Interviewer: The target is MliC, the membrane-bound inhibitor of c-type lysozyme from Pseudochrobactrum asaccharolyticum.

Target sequence: MKIIAGTALTTLAVLFSGATAFAAPTYLSCEFSGSQVFNFALDESKGTFGVYVPASGSERSAEGTFADGKASLNEGSVAWEIDLAKNTIIRDKRMVGEKDNGTCKSITAAESGFEE

Starting nanobody, numbered sequentially along the chain: QVQLVESGGGVVQTGDSLMLSCTVSGHLPGILATGWFRQTPRKQREFVAAIKTSTGKEIYGNSVKGRFTVSRDNAKNMVYLRMNSLKPEDTAVYFCAVLEGDDRDSDGNDFYTYWGQGTQVTVSS

Predicted complex (target, then binder):
């Protein structure tokens, strides 16, 4: 007993409520000099800003700020600012007085390392 | 476990000076910097000043540069913030902070900030 093909009809149901946008976060992979990579999960509807570190597997999430096409997280000693229009990121290492810049690209949730 | 204890807060007048102290105790193998943040209601914590462990380099936030000085006494495990020319805008809870991390690795290892309980500074106009 097998159910076939009926899902092809849902393409019409996807006309406008195919709403893949129902609260899905935006996922980015951002690279800094030296091939250092961070992945981000940005959910403006919930106000959350997640950071995943592929090199170590660590993940954290906190309340971020979303305004003027930018997403920001102030973790105290490190602050992140992502420009969503330019796909750029600034990492401000405040207690050591260093900033660096990275570039970002969109990735899928599966590619990001975050739990769904 | 590390403990941070601030002291020296209080109520002062515009133009006064005040020195805050922070005692850093406990074992922390990778302290990169020790410093000060401040917070007022409805704002995120603002960076004030820090001193790098390895070099002693002082870093200041723009709003306090030229008026505040961070310093340390390694023999006493203390960090200080001397605040000169105080303004009502300097009114805040001041937190001592320690940055722990592994700076040999630019691969984005986590950085941890440890916080004290805070000490209130109030500058009357």
């Amino acid at each position: 007993m097998k159910i076939i093909a009926g899902t092809a009809l849902t393409t019409l149901a996807v006309l406008f409520s195919g709403a893949t946008a129902f609260a899905a976060p935006t996922y980015l992979s951002c690279e800094f000099s030296g091939s250092q990579v961070f992945n981000f999960a940005l959910d403006e509807s919930k106000g959350t800003f997640g950071v995943y570190v592929p090199a170590s597997g660590s993940e954290r999430s906190a309340e971020g700020t979303f305004a003027d096409g930018k997403a920001s997280l102030n973790e105290g000693s490190v602050a992140w600012e992502i420009d969503l229009a330019k796909n750029t990121i600034i990492r401000d290492k405040r207690m050591v007085g260093e900033k660096d810049n990275g570039t970002c690209k969109s990735i899928t949730a599966a590619e990001s390392g975050f739990e769904e | 476990q590390v403990q941070l204890v601030e002291s020296g807060g209080g109520v002062v007048q515009t133009g006064d000076s005040l020195m805050l102290s922070c005692t850093v105790s406990g074992h922390l193998p990778g302290i990169l910097a020790t410093g000060w943040f401040r917070q007022t209601p409805r704002k995120q914590r603002e960076f004030v000043a820090a001193i790098k462990t390895s070099t002693g380099k002082e870093i200041y936030g723009n709003s306090v540069k030229g008026r505040f000085t961070v310093s340390r006494d390694n023999a006493k495990n203390m960090v200080y913030l001397r605040m000169n020319s105080l303004k009502p805008e300097d009114t805040a809870v001041y937190f001592c902070a320690v940055l722990e991390g592994d700076d040999r690795d630019s691969d984005g290892n986590d950085f941890y900030t440890y916080w004290g309980q805070g000490t209130q500074v109030t500058v009357s106009s």

Designer: All structures and effects on binding here are computed, not measured.

Interviewer: What happens with T34S and D107S?

Designer: Predicted binding is about the same, so the starting design remains the current lead. In CDR1, either threonine or serine at 34 only grazes the target's Met95. In CDR3, Asp107 brushes the target's Gln36 and Ala55, while Ser107 makes a backbone hydrogen bond to Gln36, with no net benefit for the pair.

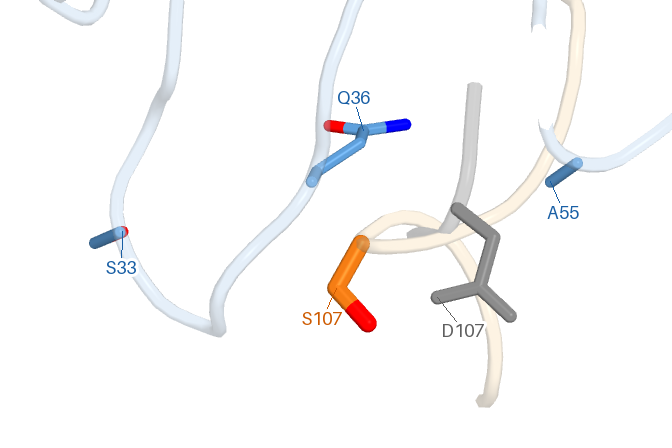
D107S near the target's Ser33, Gln36 and Ala55, with the old side chain gray, the new one orange and target residues blue. Throughout, dashed lines are the polar contacts of just the one model drawn; the text follows the consensus of the predictions, so the two can differ.

Interviewer: And G101P with Y112I, both in CDR3?

Designer: This mutant is a far better predicted binder and becomes the current lead. Neither position holds a steady contact with the target, before or after. However, the binder's Asn109 now rests against the target's Gln36 and Phe38 and makes a backbone hydrogen bond to its Arg91. Proline restricts the backbone and isoleucine is smaller than tyrosine, so either or both may reshape the loop.

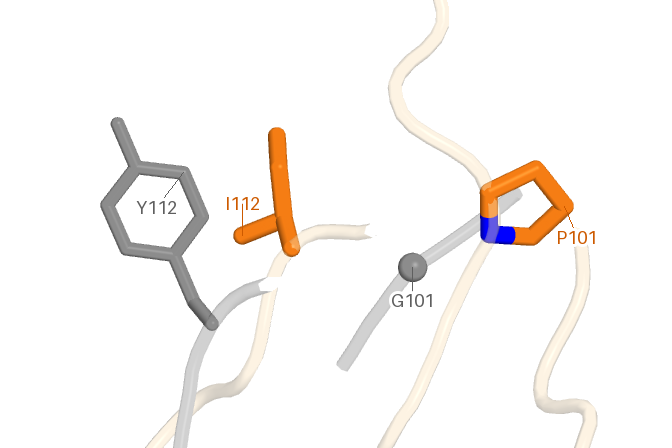
G101P and Y112I, with no target residue close enough to draw.

Interviewer: How about D105K with N109G?

Designer: The calculation strongly disfavors the pair. At CDR3 position 105, lysine skims the target's Val53, Ala55 and Ser56, as aspartate does. Gly109 loses the bond to the target's Arg91 and most of the contact with its Gln36 and Phe38. The binder's Asp110 also abandons the target's Phe38, Val53 and Arg60 for Gln36 and Lys93, suggesting a less suitable loop arrangement.

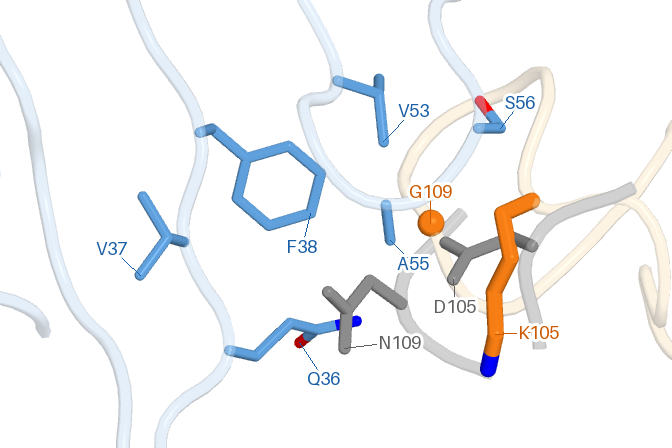
N109G and D105K, with target residues including Gln36, Phe38, Val53 and Ser56.

Interviewer: What does D105K do alongside T34A?

Designer: Together they are predicted to impair binding greatly. Position 34 still grazes the target's Met95, but Lys105 has no stable contact, and the binder's Asn109 lets go of the target's Gln36, Phe38 and Arg91. Reversing the charge at 105 may disturb the loop.

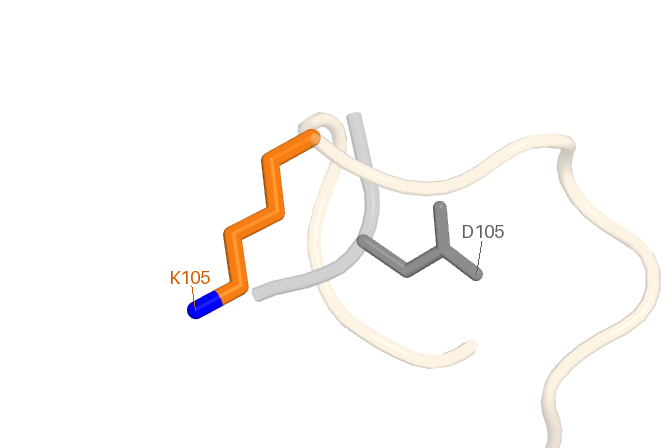
D105K, with the old binder laid onto the new pose and no target residue near enough to draw.

Interviewer: And E100Y with D105K?

Designer: That is a much poorer predicted binder. CDR3 position 100 has no steady target partner as glutamate or tyrosine, and 105 loses its light contacts. New hydrogen bonds run from the binder's Gln44 to the target's Glu63 and Asn74, and from the binder's Ser106 to the target's Ser56. They apparently do not compensate for the binder's Asn109 again losing its hold.

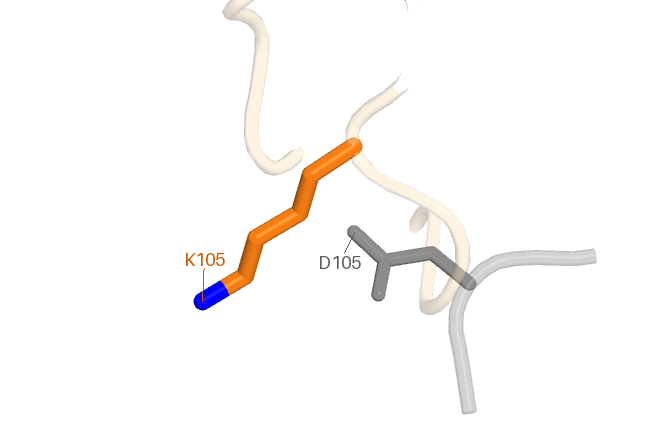
D105K, with the old binder superimposed on the new pose and no target residue within drawing range.

Interviewer: What about L99F and R104A?

Designer: They are strongly disfavored by the calculation. In the current lead's CDR3, Leu99 lies against the target's Met95, while Arg104 only brushes the target's Ala55, Ser56 and Ser58. The mutant cannot be placed reliably, so its contacts are unknown. A rigid aromatic ring may fit badly beside Met95, though losing the arginine could also matter.

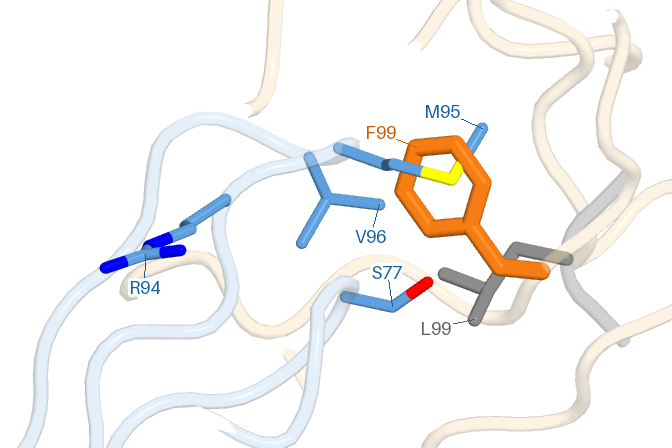
L99F laid onto the earlier design's pose, with the target's Ser77, Arg94, Met95 and Val96.

Interviewer: How do D102S and D107V fare?

Designer: They are predicted to impair binding. These CDR3 aspartates lightly touch the target's Ser56 and Ala55, respectively, and neither replacement keeps a steady contact. Such faint contacts explain little; the loss of two negative charges or an altered loop shape may be responsible.

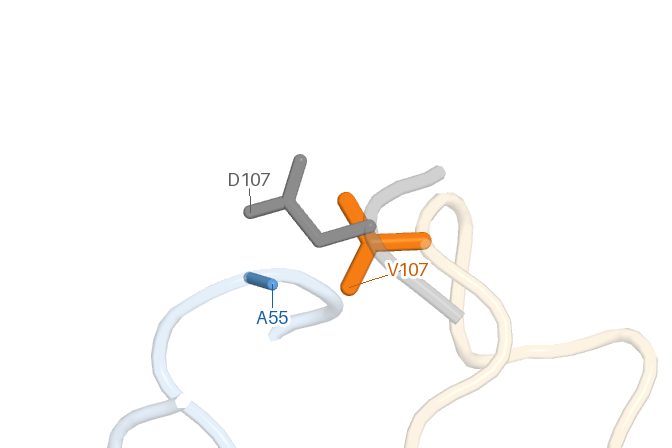
D107V beside the target's Ala55.

Interviewer: What comes of A33I with D107W?

Designer: It gives a far poorer predicted binder, with no dependable pose. In the current lead, Ala33 of CDR1 sits against the target's Met95, and Asp107 of CDR3 grazes the target's Ala55. Both replacements add bulk, so crowding is plausible at either site.

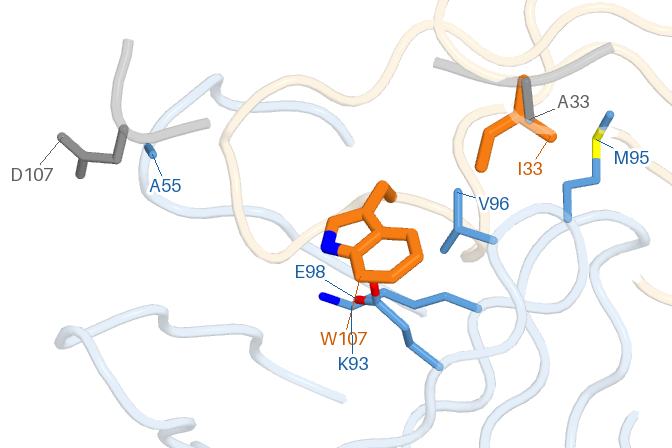
A33I and D107W laid onto the earlier design's pose, with the target's Ala55, Lys93, Met95, Val96 and Glu98.

Interviewer: And A97F with D105V?

Designer: The calculation heavily disfavors this mutant and finds no trustworthy placement for it. Ala97, at the base of CDR3, is another small residue against the target's Met95, and phenylalanine may fill the space that methionine needs. Valine also removes the charge at 105, beside the target's Val53, Ala55 and Ser56, so the cause is unresolved.

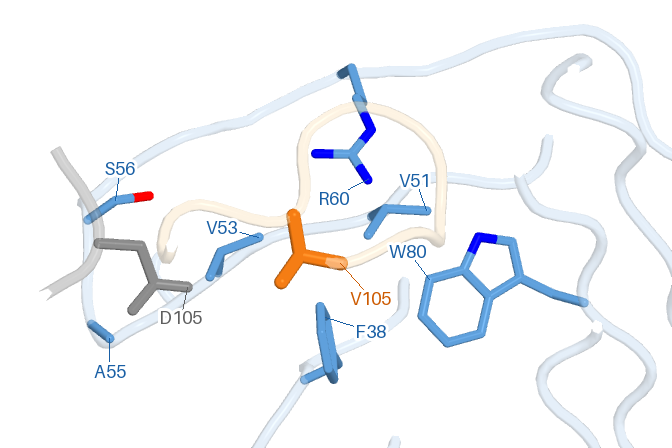
D105V laid onto the earlier design's pose, with target residues including Val53, Ala55, Ser56 and Arg60.

Interviewer: What about D105L and D110I?

Designer: They are predicted to impair binding severely. Leu105 makes fuller contact with the target's Ala55 and Ser56 than aspartate does. But in CDR3, Ile110 keeps only the target's Val53, losing its Phe38 and the salt bridge to its Arg60. The binder's Asn109 also loses its bond to the target's Arg91. Hydrophobic contact seems a poor substitute for these polar links.

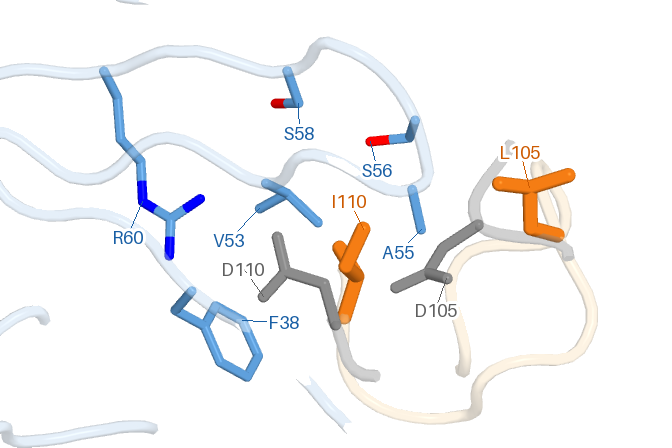
D110I and D105L, with target residues including Phe38, Val53, Ala55, Ser56 and Arg60.

Interviewer: How does L99M with N109A turn out?

Designer: It is a better predicted binder and becomes the current lead. Where Leu99 contacts the target's Met95, Met99 also reaches its Ser77 and Val96, perhaps because an unbranched, flexible chain adapts where a ring cannot. Ala109 keeps the contacts with the target's Gln36, Phe38 and Arg91, so these do not require asparagine's amide.

Elsewhere, the binder's Phe37 gains the target's Arg94, and the binder's Gln44 and Asp107 form hydrogen bonds to the target's Glu63 and Gln36, respectively. The binder's Phe37 and Thr113 lose their packing against the target's Ser77.

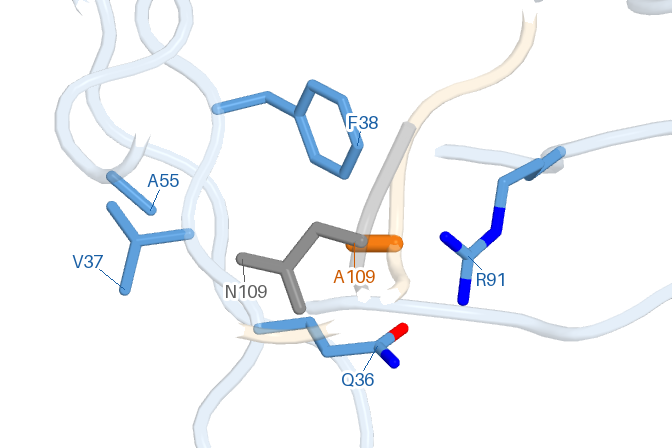
N109A with the target's Gln36, Val37, Phe38, Ala55 and Arg91.

Interviewer: What do T34A and D105K do on this background?

Designer: The pair is again strongly disfavored by the calculation. Position 34 still skims the target's Met95, while 105 retains only a faint touch on the target's Ser56. The binder's Thr113 regains its packing, but the new contacts of its Phe37, Gln44 and Asp107 disappear, suggesting effects well beyond the changed sites.

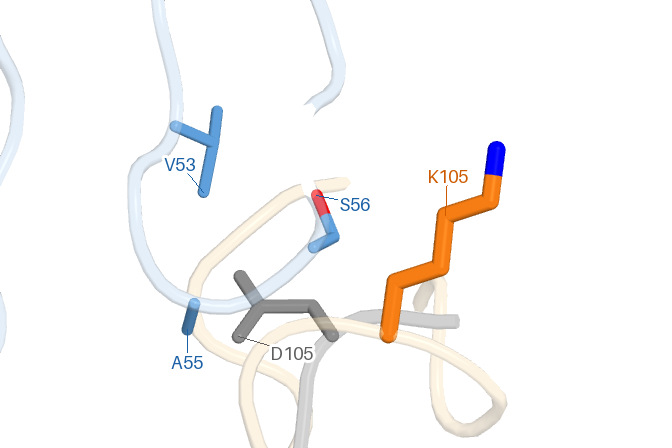
D105K beside the target's Val53, Ala55 and Ser56.

Interviewer: And D105K with A109G?

Designer: Predicted binding is essentially unchanged, so the current lead stays. Lys105 now settles against the target's Ser56. Gly109 gives up alanine's packing but keeps the backbone bond to the target's Arg91, while the binder's Asp107 loses the target's Gln36 and Ala55.

Lysine at 105 can therefore be tolerated. This mutant also differs from the much poorer D105K and N109G mutant only by having Met99, which supports a predicted benefit from methionine in this setting.

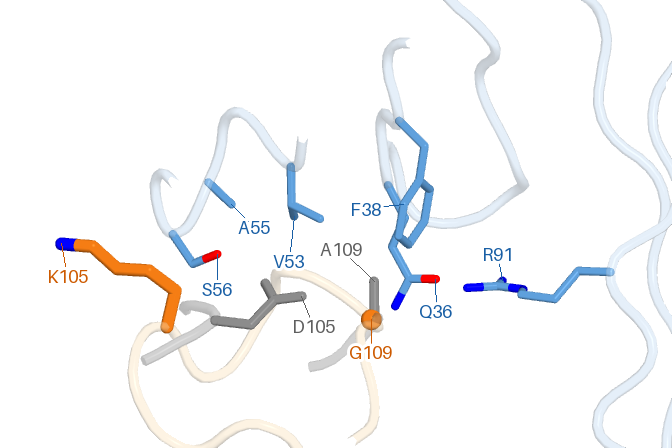
A109G and D105K, with target residues including Gln36, Phe38, Ser56 and Arg91.

Interviewer: What about D107S with A109G?

Designer: This pair is predicted to improve binding, and the mutant becomes the current lead. Ser107 and Gly109 retain their backbone hydrogen bonds to the target's Gln36 and Arg91, while shedding packing against its Ala55, Gln36 and Phe38. The binder's Gln44 and Asp110 also lose the target's Glu63 and Val53, respectively. These losses do not explain the gain; smaller residues may let the loop hold its bonds with less strain.

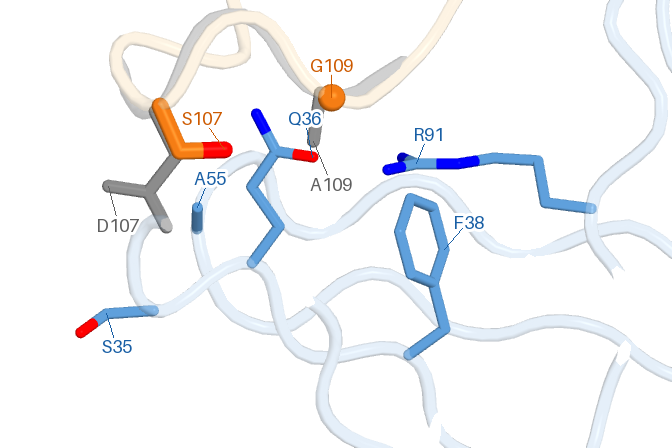
A109G and D107S with the target's Ser35, Gln36, Phe38, Ala55 and Arg91.

Interviewer: How do S107W and I112R fare?

Designer: They make a much poorer predicted binder, and the nanobody shifts on the target. Trp107 exchanges the bond to the target's Gln36 for contact with its Lys93, and Arg112 loses isoleucine's light touch on the target's Ser77. The binder's Asp105 picks up the target's Gln36, but the binder's Gly109 and Asp110 lose the target's Arg91, Phe38 and Arg60. Added bulk, added positive charge or both may displace the loop.

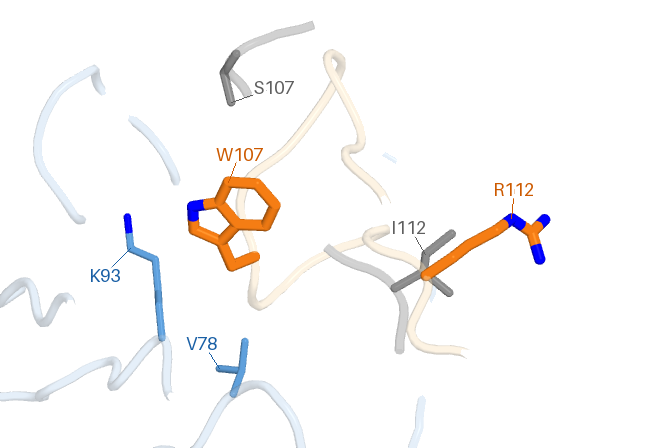
S107W and I112R, with the old binder laid onto the new pose, near the target's Val78 and Lys93.

Interviewer: Which design comes out best overall?

Designer: The one carrying L99M, G101P, D107S, N109G and Y112I, all in CDR3. It is a far better predicted binder than the start, with a confidently modelled interface.

Final sequence: QVQLVESGGGVVQTGDSLMLSCTVSGHLPGILATGWFRQTPRKQREFVAAIKTSTGKEIYGNSVKGRFTVSRDNAKNMVYLRMNSLKPEDTAVYFCAVMEPDDRDSSGGDFITYWGQGTQVTVSS

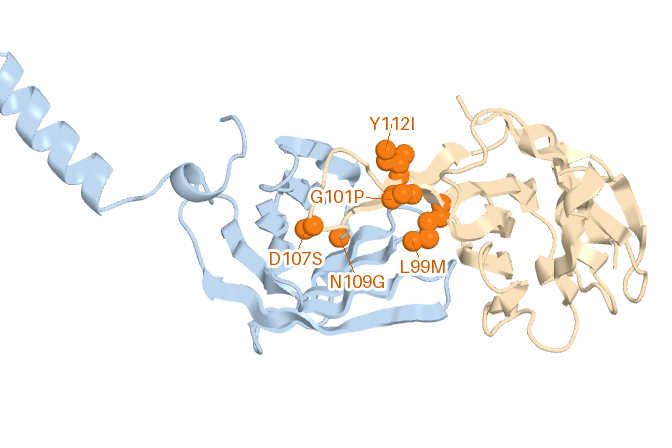
The whole final complex, with the target pale blue, the binder pale orange and side chains that differ from the start as orange spheres.

Interviewer: What does this target want from a binder?

Designer: The predictions favor a hydrophobic pocket around the target's Met95, built from the binder's small Ala33, Ala50 and Ala97, aromatic Phe37 and Phe47, and flexible Met99. Around it, the binder's Ile59, Phe111 and Trp115 cover the target's Val96, Val78 and Gly76, respectively.

The favored design pairs a positive Lys52 with the target's Glu98 and a negative Asp110 with the target's Arg60. Its Arg45 and Thr113 form hydrogen bonds with the target's Asn74 and Ser77. Many of these positions are never varied, so their support comes from the modelled contacts alone.

In CDR3, the predictions favor Pro101 with Ile112, probably for loop shape, and small residues at 107 and 109 that preserve backbone bonds to the target's Gln36 and Arg91. They disfavor mutants with bulky branched or aromatic replacements at 33, 97 or 99, valine or tryptophan at 107, or isoleucine at 110. Keeping the binder's Asp105 is the safer choice, despite one tolerated replacement. Because the changes come in pairs, these warnings apply most firmly to the combinations described.